Editing an antibody Fv against a PilZ domain-containing protein

The starting design is an antibody Fv whose heavy chain (HC) and light chain (LC) sit against the strands and nearby loops of a PilZ domain-containing protein. All structures and binding effects described here come from computation, not measurement.

Target: MSIERRLEPRSAIEGRALIVAPAVEHTCRLIDQSRSGLRIRLDRSVSLPREGFIVDLPTGIATPVQIVWQKGMEAGLKRTGEGATLRGLVPSRLIAVRDAWQRAGGR

Starting design: VH: QITLKESGPTLVKPTQTLTLTCTFSGFSLSNSDVDISWIRQPPGKALEWLASIGYDDNGYNNPSLKSRLTVTKDTSKNQVVLTMTNMDPVDTATYYCARSLFDPTVAPGLDIWGQGTLVTVSS VL: DIQMTQSPSSLSTSVGDRVTITCRASQDIDSAFAWYQQKPGKAPKLLIYAADNLQSGVASRFSGSGSGTDFTFTISSLQPEDVATYFCQQIYQYPYTFGQGTKLEIK

Co-folded model of the target and the binder:
Amino acid sequence: MSIERRLEPRSAIEGRALIVAPAVEHTCRLIDQSRSGLRIRLDRSVSLPREGFIVDLPTGIATPVQIVWQKGMEAGLKRTGEGATLRGLVPSRLIAVRDAWQRAGGR
Amino acid sequence: QITLKESGPTLVKPTQTLTLTCTFSGFSLSNSDVDISWIRQPPGKALEWLASIGYDDNGYNNPSLKSRLTVTKDTSKNQVVLTMTNMDPVDTATYYCARSLFDPTVAPGLDIWGQGTLVTVSS
Amino acid sequence: DIQMTQSPSSLSTSVGDRVTITCRASQDIDSAFAWYQQKPGKAPKLLIYAADNLQSGVASRFSGSGSGTDFTFTISSLQPEDVATYFCQQIYQYPYTFGQGTKLEIK
């Protein structure tokens, strides 16, 4: 039996973010979102690894993601866990992500 | 109703420039979800992606043909134009335009295709 | 570039038989993957998108499965009108690439 994957409602968003993964640290803009995912736009076409974090620059909330498609300077991301604040103490796995956020001007 | 249609010459001589126009209705390229892609298929062979263009003004071209291809759009006319320089007999193929709609977590494929136009490159 | 290797290249079976076609991507593409049917002289028709979602208006005997690198297309009970060439495609990133096709015949 074929199961149709539901398309979730989407909302347009505007915001500055950072995509972070091993060997990847790029600012991007948020284009739209759904409950399960985000669409982002980078300032250039780059190859993104399968997994990483999206960091909302103003809030310092890091959300783990998987890249589900890339086209030109845009990518679709699926959220794979809850967001976590980079302010204060962070687990060791998020230290590199917080360092990247701080390099992009986060506090 | 959503339609796409390819138009342009069906016979081109070697070294000439091919210009194909995709005219569509029922949707707009001002919609940030929409891409139009050009795909070709030599007789009896596999499909080959050539180029895509969507929301922004930049076309994205197959690297194997990058210097030969230009894709542009005219959003007000619902048209996408492919230009391919220095045509050669090996470029003989059926040329299609096709649409895709993207969302954050689903890549829906090429859901609407034009009927295609055969372009023959011959002396 | 992501190579799509499709198997078999041709297949001849009987009406009512179950048909299985496979496609392998040279790297992880999540579910950014589609199956197309093409009849002689016609444009391809999208059957399955996002690996396992049946396109609207497509018969329920068609289905897809898989994620990552290995994908399978199934016709549960072959009908005479299913004689066609079937193509897989990745739409994960540019350049988009297609499998070489599987020619399906009835014998």
């Amino acid at each position: 039996m074929s199961i149709e994957r539901r398309l979730e409602p989407r909302s347009a968003i505007e915001g500055r973010a950072l995509i972070v993964a091993p060997a990847v640290e790029h600012t991007c803009r948020l284009i739209d979102q759904s409950r399960s995912g985000l669409r982002i736009r980078l300032d250039r076409s780059v190859s993104l690894p399968r997994e990483g974090f999206i960091v909302d620059l103003p809030t310092g909330i890091a959300t783990p993601v998987q890249i589900v498609w890339q086209k030109g300077m845009e990518a679709g991301l699926k959220r794979t866990g809850e967001g976590a604040t980079l302010r204060g103490l962070v687990p060791s796995r998020l230290i590199a992500v917080r360092d990247a956020w701080q390099r992009a001007g986060g506090r | 109703q959503i339609t796409l249609k390819e138009s342009g010459p069906t016979l081109v001589k070697p070294t000439q420039t091919l210009t194909l126009t995709c005219t569509f209705s029922g949707f707009s390229l001002s919609n940030s979800d929409v891409d139009i892609s050009w795909i070709r298929q030599p007789p009896g062979k596999a499909l080959e992606w050539l180029a895509s263009i969507g929301y922004d003004d930049n076309g994205y071209n197959n690297p194997s043909l990058k210097s030969r291809l230009t894709v542009t759009k005219d959003t007000s006319k619902n048209q996408v134009v492919l230009t391919m320089t220095n045509m050669d007999p090996v470029d003989t193929a059926t040329y299609y335009c096709a649409r895709s709609l993207f969302d954050p977590t689903v890549a829906p494929g090429l859901d609407i295709w034009g009927q295609g136009t055969l372009v023959t490159v011959s002396s | 570039d992501i190579q799509m290797t499709q198997s078999p290249s041709s297949l001849s079976t009987s009406v009512g038989d179950r048909v299985t076609i496979t496609c392998r991507a040279s790297q992880d593409i999540d579910s950014a993957f589609a199956w197309y049917q093409q009849k002689p002289g016609k444009a391809p028709k999208l059957l399955i998108y996002a690996a396992d979602n049946l396109q609207s208006g497509v018969a329920s005997r068609f289905s897809g499965s898989g994620s990552g690198t290995d994908f399978t297309f199934t016709i549960s009970s072959l009908q005479p009108e299913d004689v066609a060439t079937y193509f897989c495609q990745q739409i994960y990133q540019y350049p988009y690439t297609f499998g070489q096709g599987t020619k399906l015949e009835i014998k």

Residues are numbered sequentially along each chain, not by an antibody scheme. CDR-H3 lies across the site, with HC F102 against target W69 and K71, and HC P104 against target R10, Q33, G37 and L38. LC Y92 rests along target I67, V68 and W69, while HC Y60 and LC Y94 meet target G72. Around them, binder aspartates pair with target R10, R39, R41, R50, K71 and K78. Each design is compared with the baseline, the best design so far.

Q: What does LC Y94→D do in CDR-L3?

A: It outperforms the starting design in silico and becomes the baseline. The tyrosine lies against target K71 and G72. Aspartate stays against K71 and hydrogen-bonds to the G72 backbone, while neighbouring LC Q93 gains hydrogen bonds to target S47 and Q70. HC P104 loses its backbone bond to target L77. A small acidic group plausibly suits this spot beside a lysine.

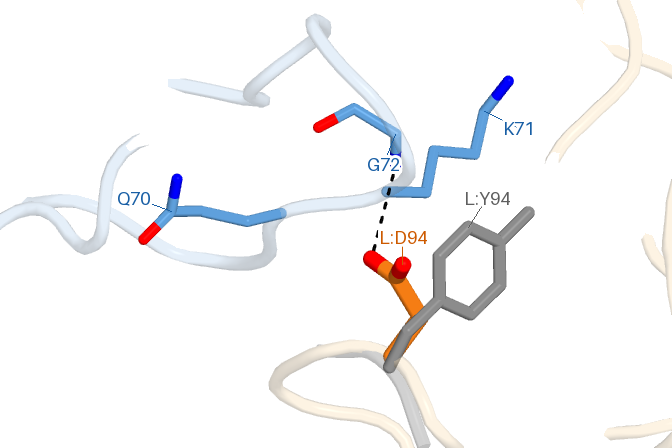
LC Y94→D, with the old side chain in gray, the new one in orange, and target Q70, K71 and G72 in blue. Only one of the repeated predictions is pictured each time, with dashes for its possible hydrogen bonds; a bond that most other predictions lack is treated as absent in the text.

Q: How does HC L101→G fare in CDR-H3?

A: It is predicted to diminish binding, so leucine stays. Leucine leans on target E4, whereas glycine has no lasting contact. Contacts gained elsewhere do not compensate, perhaps because glycine both removes packing and loosens the loop.

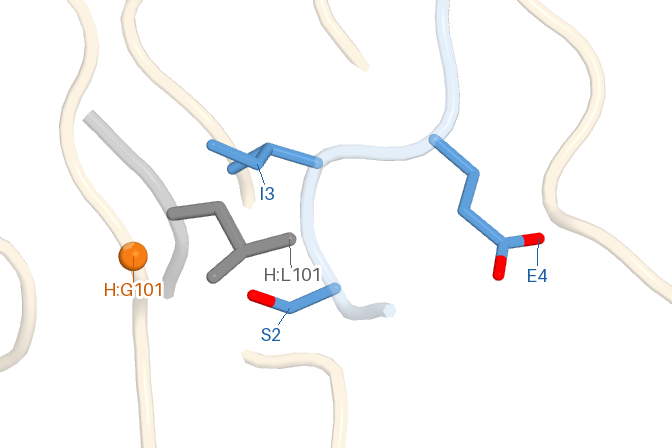
HC L101→G with target S2, I3 and E4.

Q: What follows from LC A32→V in CDR-L1?

A: The design underperforms by a wide margin in silico and is dropped. Alanine only grazes target V68. With valine, the complex cannot be modelled reliably, so there are no new contacts to interpret. There may be too little room for a branched side chain.

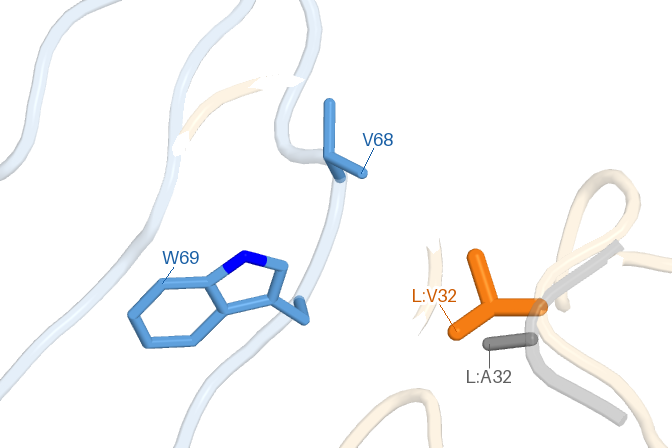
LC A32→V with target V68 and W69.

Q: What is the effect of HC F102→D in CDR-H3?

A: Predicted binding diminishes, and phenylalanine is kept. Aspartate still touches target W69 and K71 and adds a salt bridge to K71, but it sits near the like charge of target E74. Salt bridges from HC D33 to target R39 and from HC D103 to target R10 disappear. The new charge pair seems a poor trade for the aromatic ring.

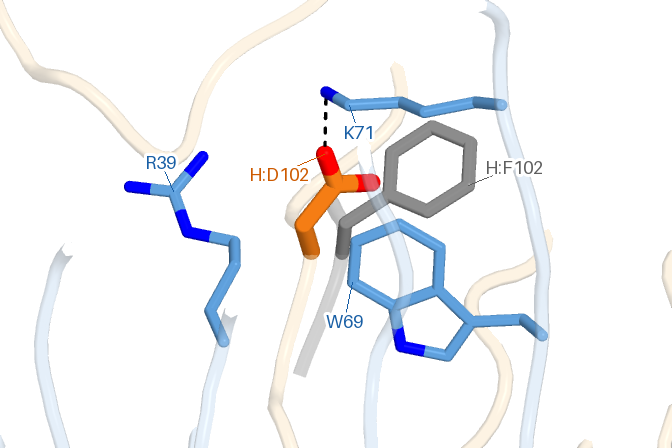
HC F102→D with target R39, W69 and K71.

Q: How does HC Y60→S in CDR-H2 compare?

A: It greatly underperforms the baseline in silico and is set aside. Tyrosine covers target K71 and G72, while the serine design has no dependable placement on the target. Serine is probably too short to replace the ring's packing.

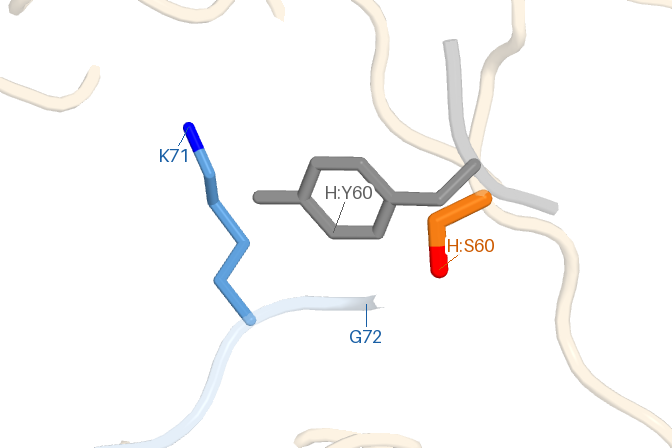
HC Y60→S with target K71 and G72.

Q: What happens with HC A107→D in CDR-H3?

A: The edit is predicted to diminish binding and is not kept. In the baseline, alanine lightly brushes target V68 and W69; aspartate does the same and just reaches target R5. HC D103 gains a salt bridge to target R6, but HC D33 loses its bridge to target R39. The cost may come from placing a charge beside nonpolar residues without a firm partner.

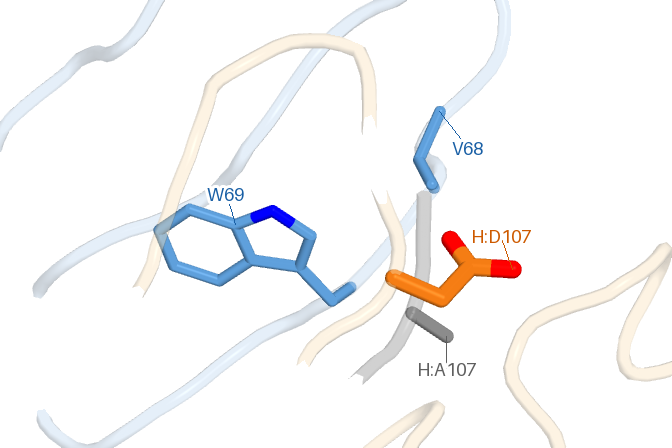
HC A107→D with target V68 and W69.

Q: What does HC F102→M do in CDR-H3?

A: It underperforms in silico, leaving phenylalanine in place. Methionine keeps the packing with target W69 and K71, and its backbone bonds to target R10. As with aspartate, however, the salt bridges from HC D33 to target R39 and from HC D103 to target R10 are lost. Since methionine is neutral, the missing ring is a likelier common cause than charge.

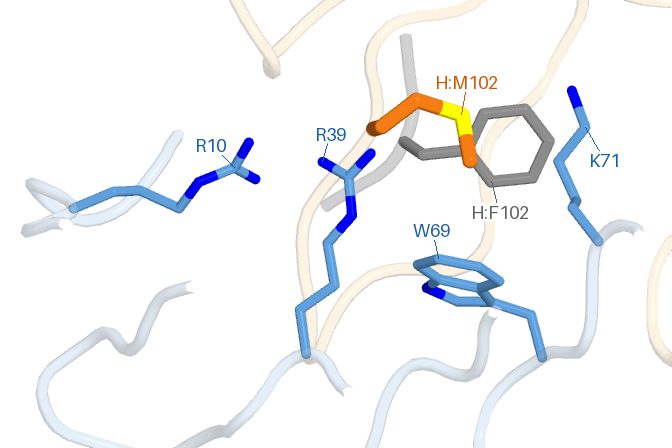
HC F102→M with target R10, R39, W69 and K71.

Q: How does HC V106→T fare in CDR-H3?

A: Predicted binding is about the same, and valine stays. Valine rests on target L7, while the similarly shaped but more polar threonine only skims target W69. HC P104 regains its backbone bond to target L77 as HC D103 loses its bridge to target R10, changes that may offset each other.

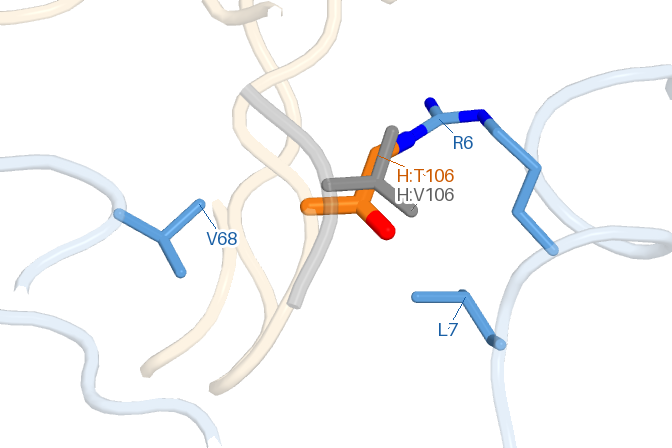
HC V106→T with target R6, L7 and V68.

Q: What follows from LC Y49→F in the framework?

A: The design roughly matches the baseline in silico and is not carried forward. Removing the hydroxyl removes a hydrogen bond to target R5 and leaves no persistent contact. That bond apparently contributes little.

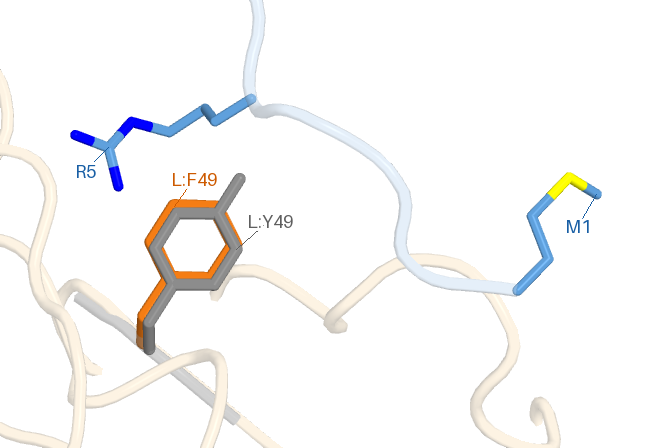
LC Y49→F with target M1 and R5.

Q: What is the effect of LC D94→H in CDR-L3?

A: It is predicted to diminish binding sharply, so aspartate remains. Histidine still touches target K71 but lacks the hydrogen bond to the target G72 backbone. HC Y60 also slips off K71, and LC Q93 loses its bond to target Q70. This suggests that aspartate supports a local network that a larger ring does not.

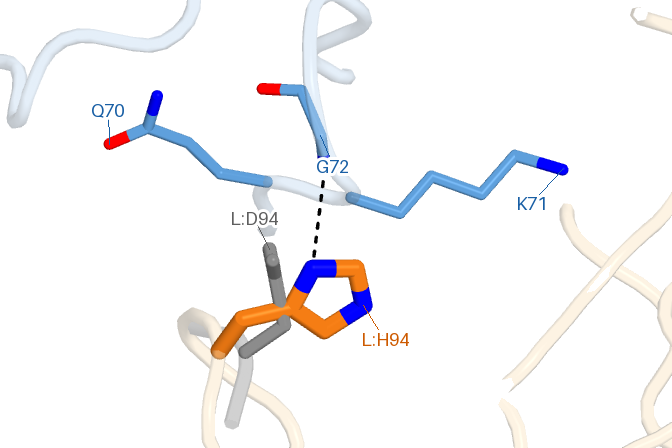
LC D94→H with target Q70, K71 and G72.

Q: How does LC F33→L in CDR-L1 compare?

A: It performs about level with the baseline in silico, and phenylalanine is retained. Neither side chain has a sustained contact with the target, which fits the lack of effect from this hydrophobic swap.

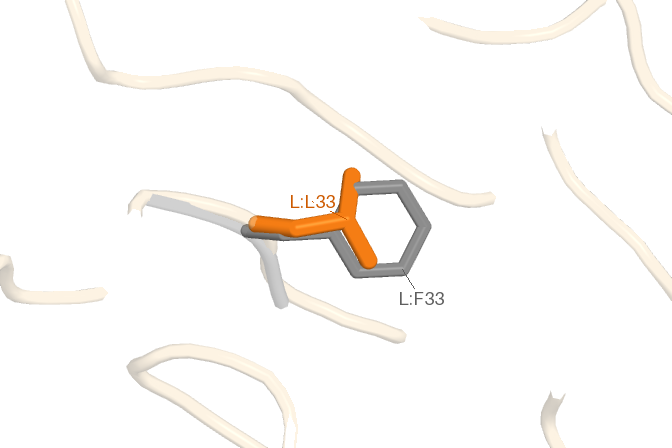
LC F33→L, with no target residue close enough to be drawn.

Q: What happens with LC D28→Q in CDR-L1?

A: Predicted binding hardly changes, so the baseline stands. Although this aspartate pairs with target R50 in the starting design, it has only a glancing contact in the baseline, as does glutamine. The negative charge therefore looks dispensable here.

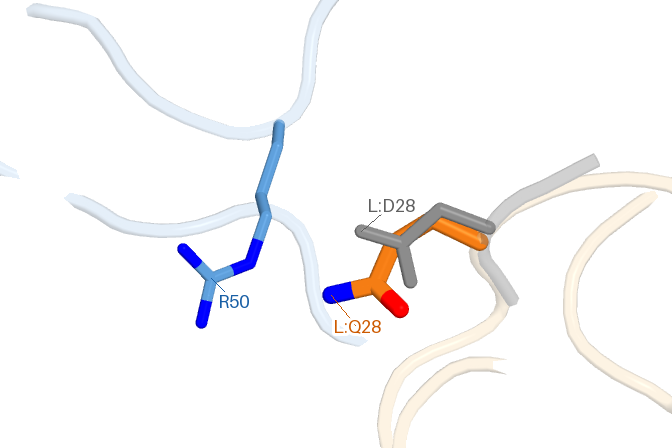
LC D28→Q with target R50.

Q: What does HC Y60→Q do in CDR-H2?

A: It underperforms heavily in silico and is discarded. Tyrosine lies against target K71 and G72, but glutamine yields no trustworthy model of the complex. With both a short and a longer polar replacement faring badly, the broad aromatic face seems to be what matters.

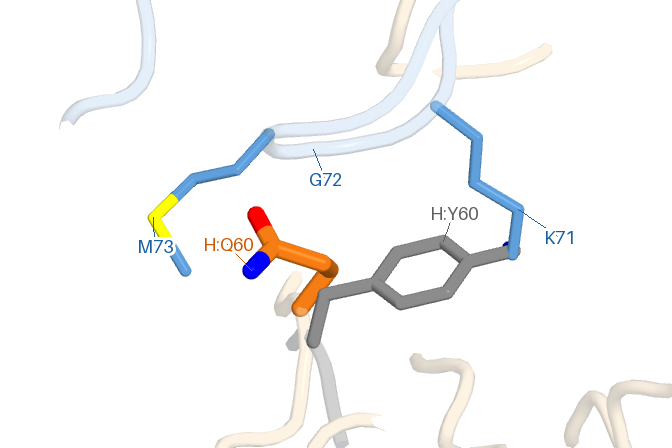
HC Y60→Q with target K71, G72 and M73.

Q: How does HC F102→Y fare in CDR-H3?

A: The design is on a par with the baseline in silico, and phenylalanine stays. Both rings press against target W69 and K71. HC D103 loses its bridge to target R10 here too, so that loss alone is unlikely to explain the aspartate and methionine results. Together, these variants point to a preference for an aromatic ring.

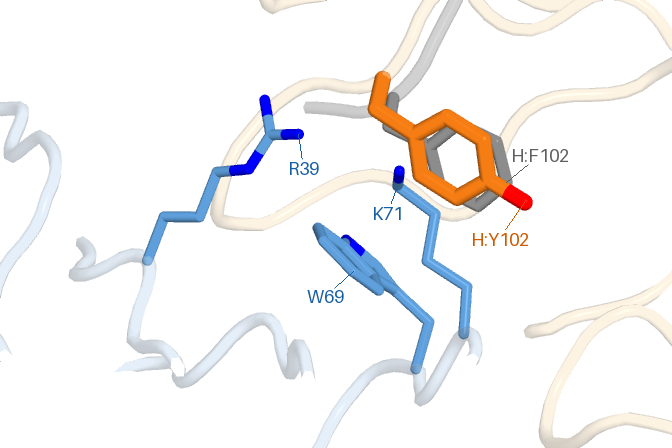
HC F102→Y with target R39, W69 and K71.

Q: What follows from HC T105→V in CDR-H3?

A: It leaves predicted binding essentially unchanged and is not adopted. Threonine touches target S36, and valine reaches both S36 and target K78. Elsewhere, HC P104 regains its bond to target L77 and HC D56 loses its salt bridge to target R41. The hydroxyl appears unnecessary.

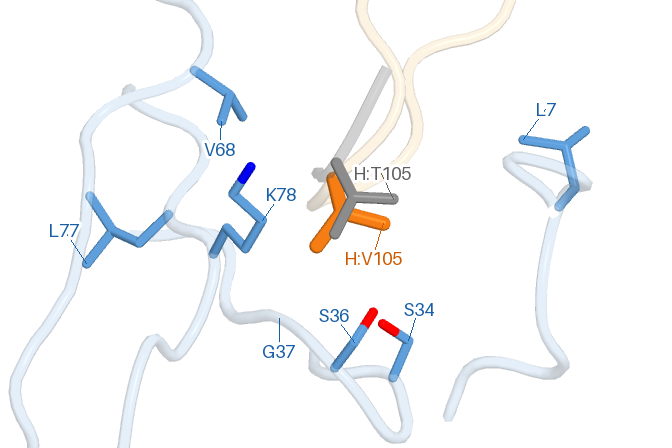
HC T105→V with nearby target residues including S36, G37, L77 and K78.

Q: What is the effect of LC D28→I in CDR-L1?

A: It is predicted to boost binding and joins LC Y94→D in the baseline. Where aspartate only grazes target R50, isoleucine settles against it, although LC D30 gives up its own packing there. Arginine has a nonpolar stem beneath its charged tip, which may explain why isoleucine helps and polar glutamine does not.

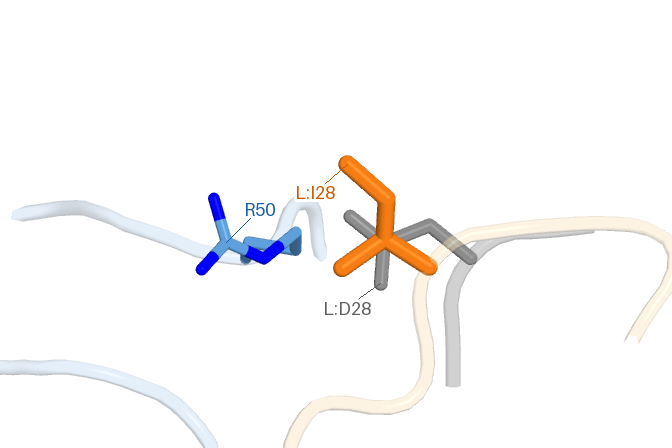
LC D28→I with target R50.

Q: How does LC D94→Y in CDR-L3 compare?

A: It markedly underperforms the new baseline in silico, so aspartate is kept. Aspartate touches target K71 and bonds to the target G72 backbone, whereas restoring tyrosine leaves the Fv's placement uncertain. The direction agrees with the earlier designs at this position, but the contacts do not explain why the gap is now larger.

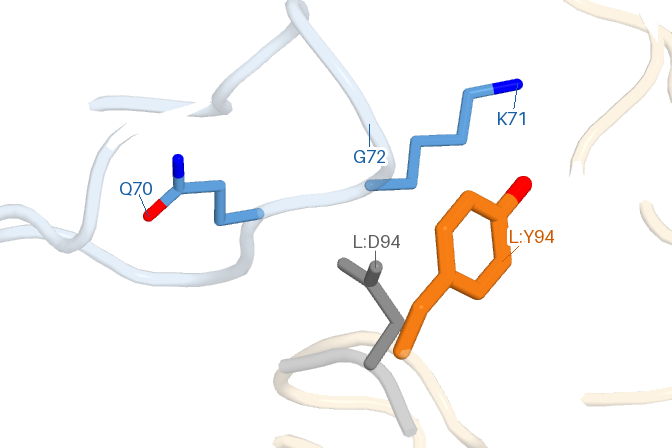
LC D94→Y with target Q70, K71 and G72.

Q: What happens with HC S32→I in CDR-H1?

A: The design outperforms the baseline in silico and replaces it. The hydrogen bond from this residue's backbone to target R39 survives, and isoleucine adds packing against target I31. The gain probably comes from bringing these hydrophobic side chains together while preserving the polar contact.

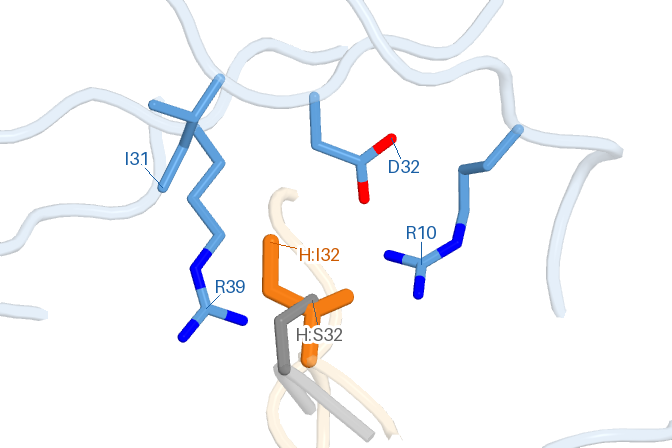
HC S32→I with target R10, I31, D32 and R39.

The best design overall is HC S32→I / LC D28→I / LC Y94→D. It far outperforms the starting design in silico, and its interface is predicted with confidence.

Final design: VH: QITLKESGPTLVKPTQTLTLTCTFSGFSLSNIDVDISWIRQPPGKALEWLASIGYDDNGYNNPSLKSRLTVTKDTSKNQVVLTMTNMDPVDTATYYCARSLFDPTVAPGLDIWGQGTLVTVSS VL: DIQMTQSPSSLSTSVGDRVTITCRASQIIDSAFAWYQQKPGKAPKLLIYAADNLQSGVASRFSGSGSGTDFTFTISSLQPEDVATYFCQQIYQDPYTFGQGTKLEIK

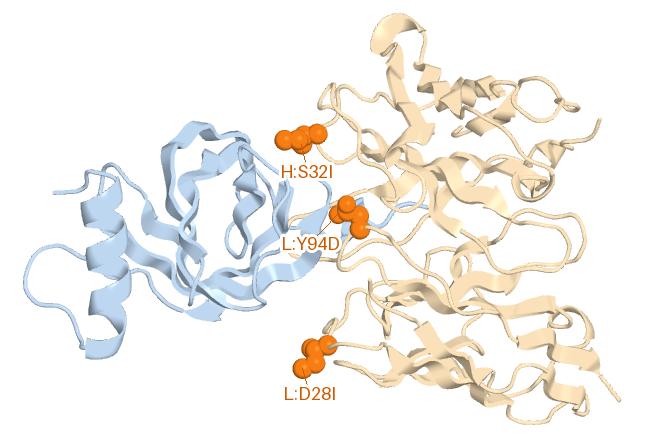
The whole final complex, with the target in pale blue, the binder in pale orange, and the side chains that differ from the start as orange spheres.

Against this target, the predictions favor aromatic packing around target W69, K71 and G72, supplied by tyrosine at HC 60 and phenylalanine or tyrosine at HC 102. Beside these, they favor aspartate at LC 94, which is small and can hydrogen-bond to the target backbone. They also favor hydrophobic isoleucine at HC 32 and LC 28, against target I31 and R50 respectively.

In the final model, HC D33, D35, D56 and D103 and LC D30 pair with the target's basic residues, while HC P104 and LC Y92 add packing. These positions are not edited, so their individual importance is untested. Conservative edits at HC 105, HC 106, LC 33 and LC 49 make little predicted difference.

The predictions argue against removing the rings at HC 60 or HC 102, placing histidine or tyrosine at LC 94, enlarging LC A32 to valine, trimming HC L101 to glycine, and adding aspartate at HC 107. Although the site is rich in positive charge, extra negative charge is favored only where it fits the local shape and has a partner.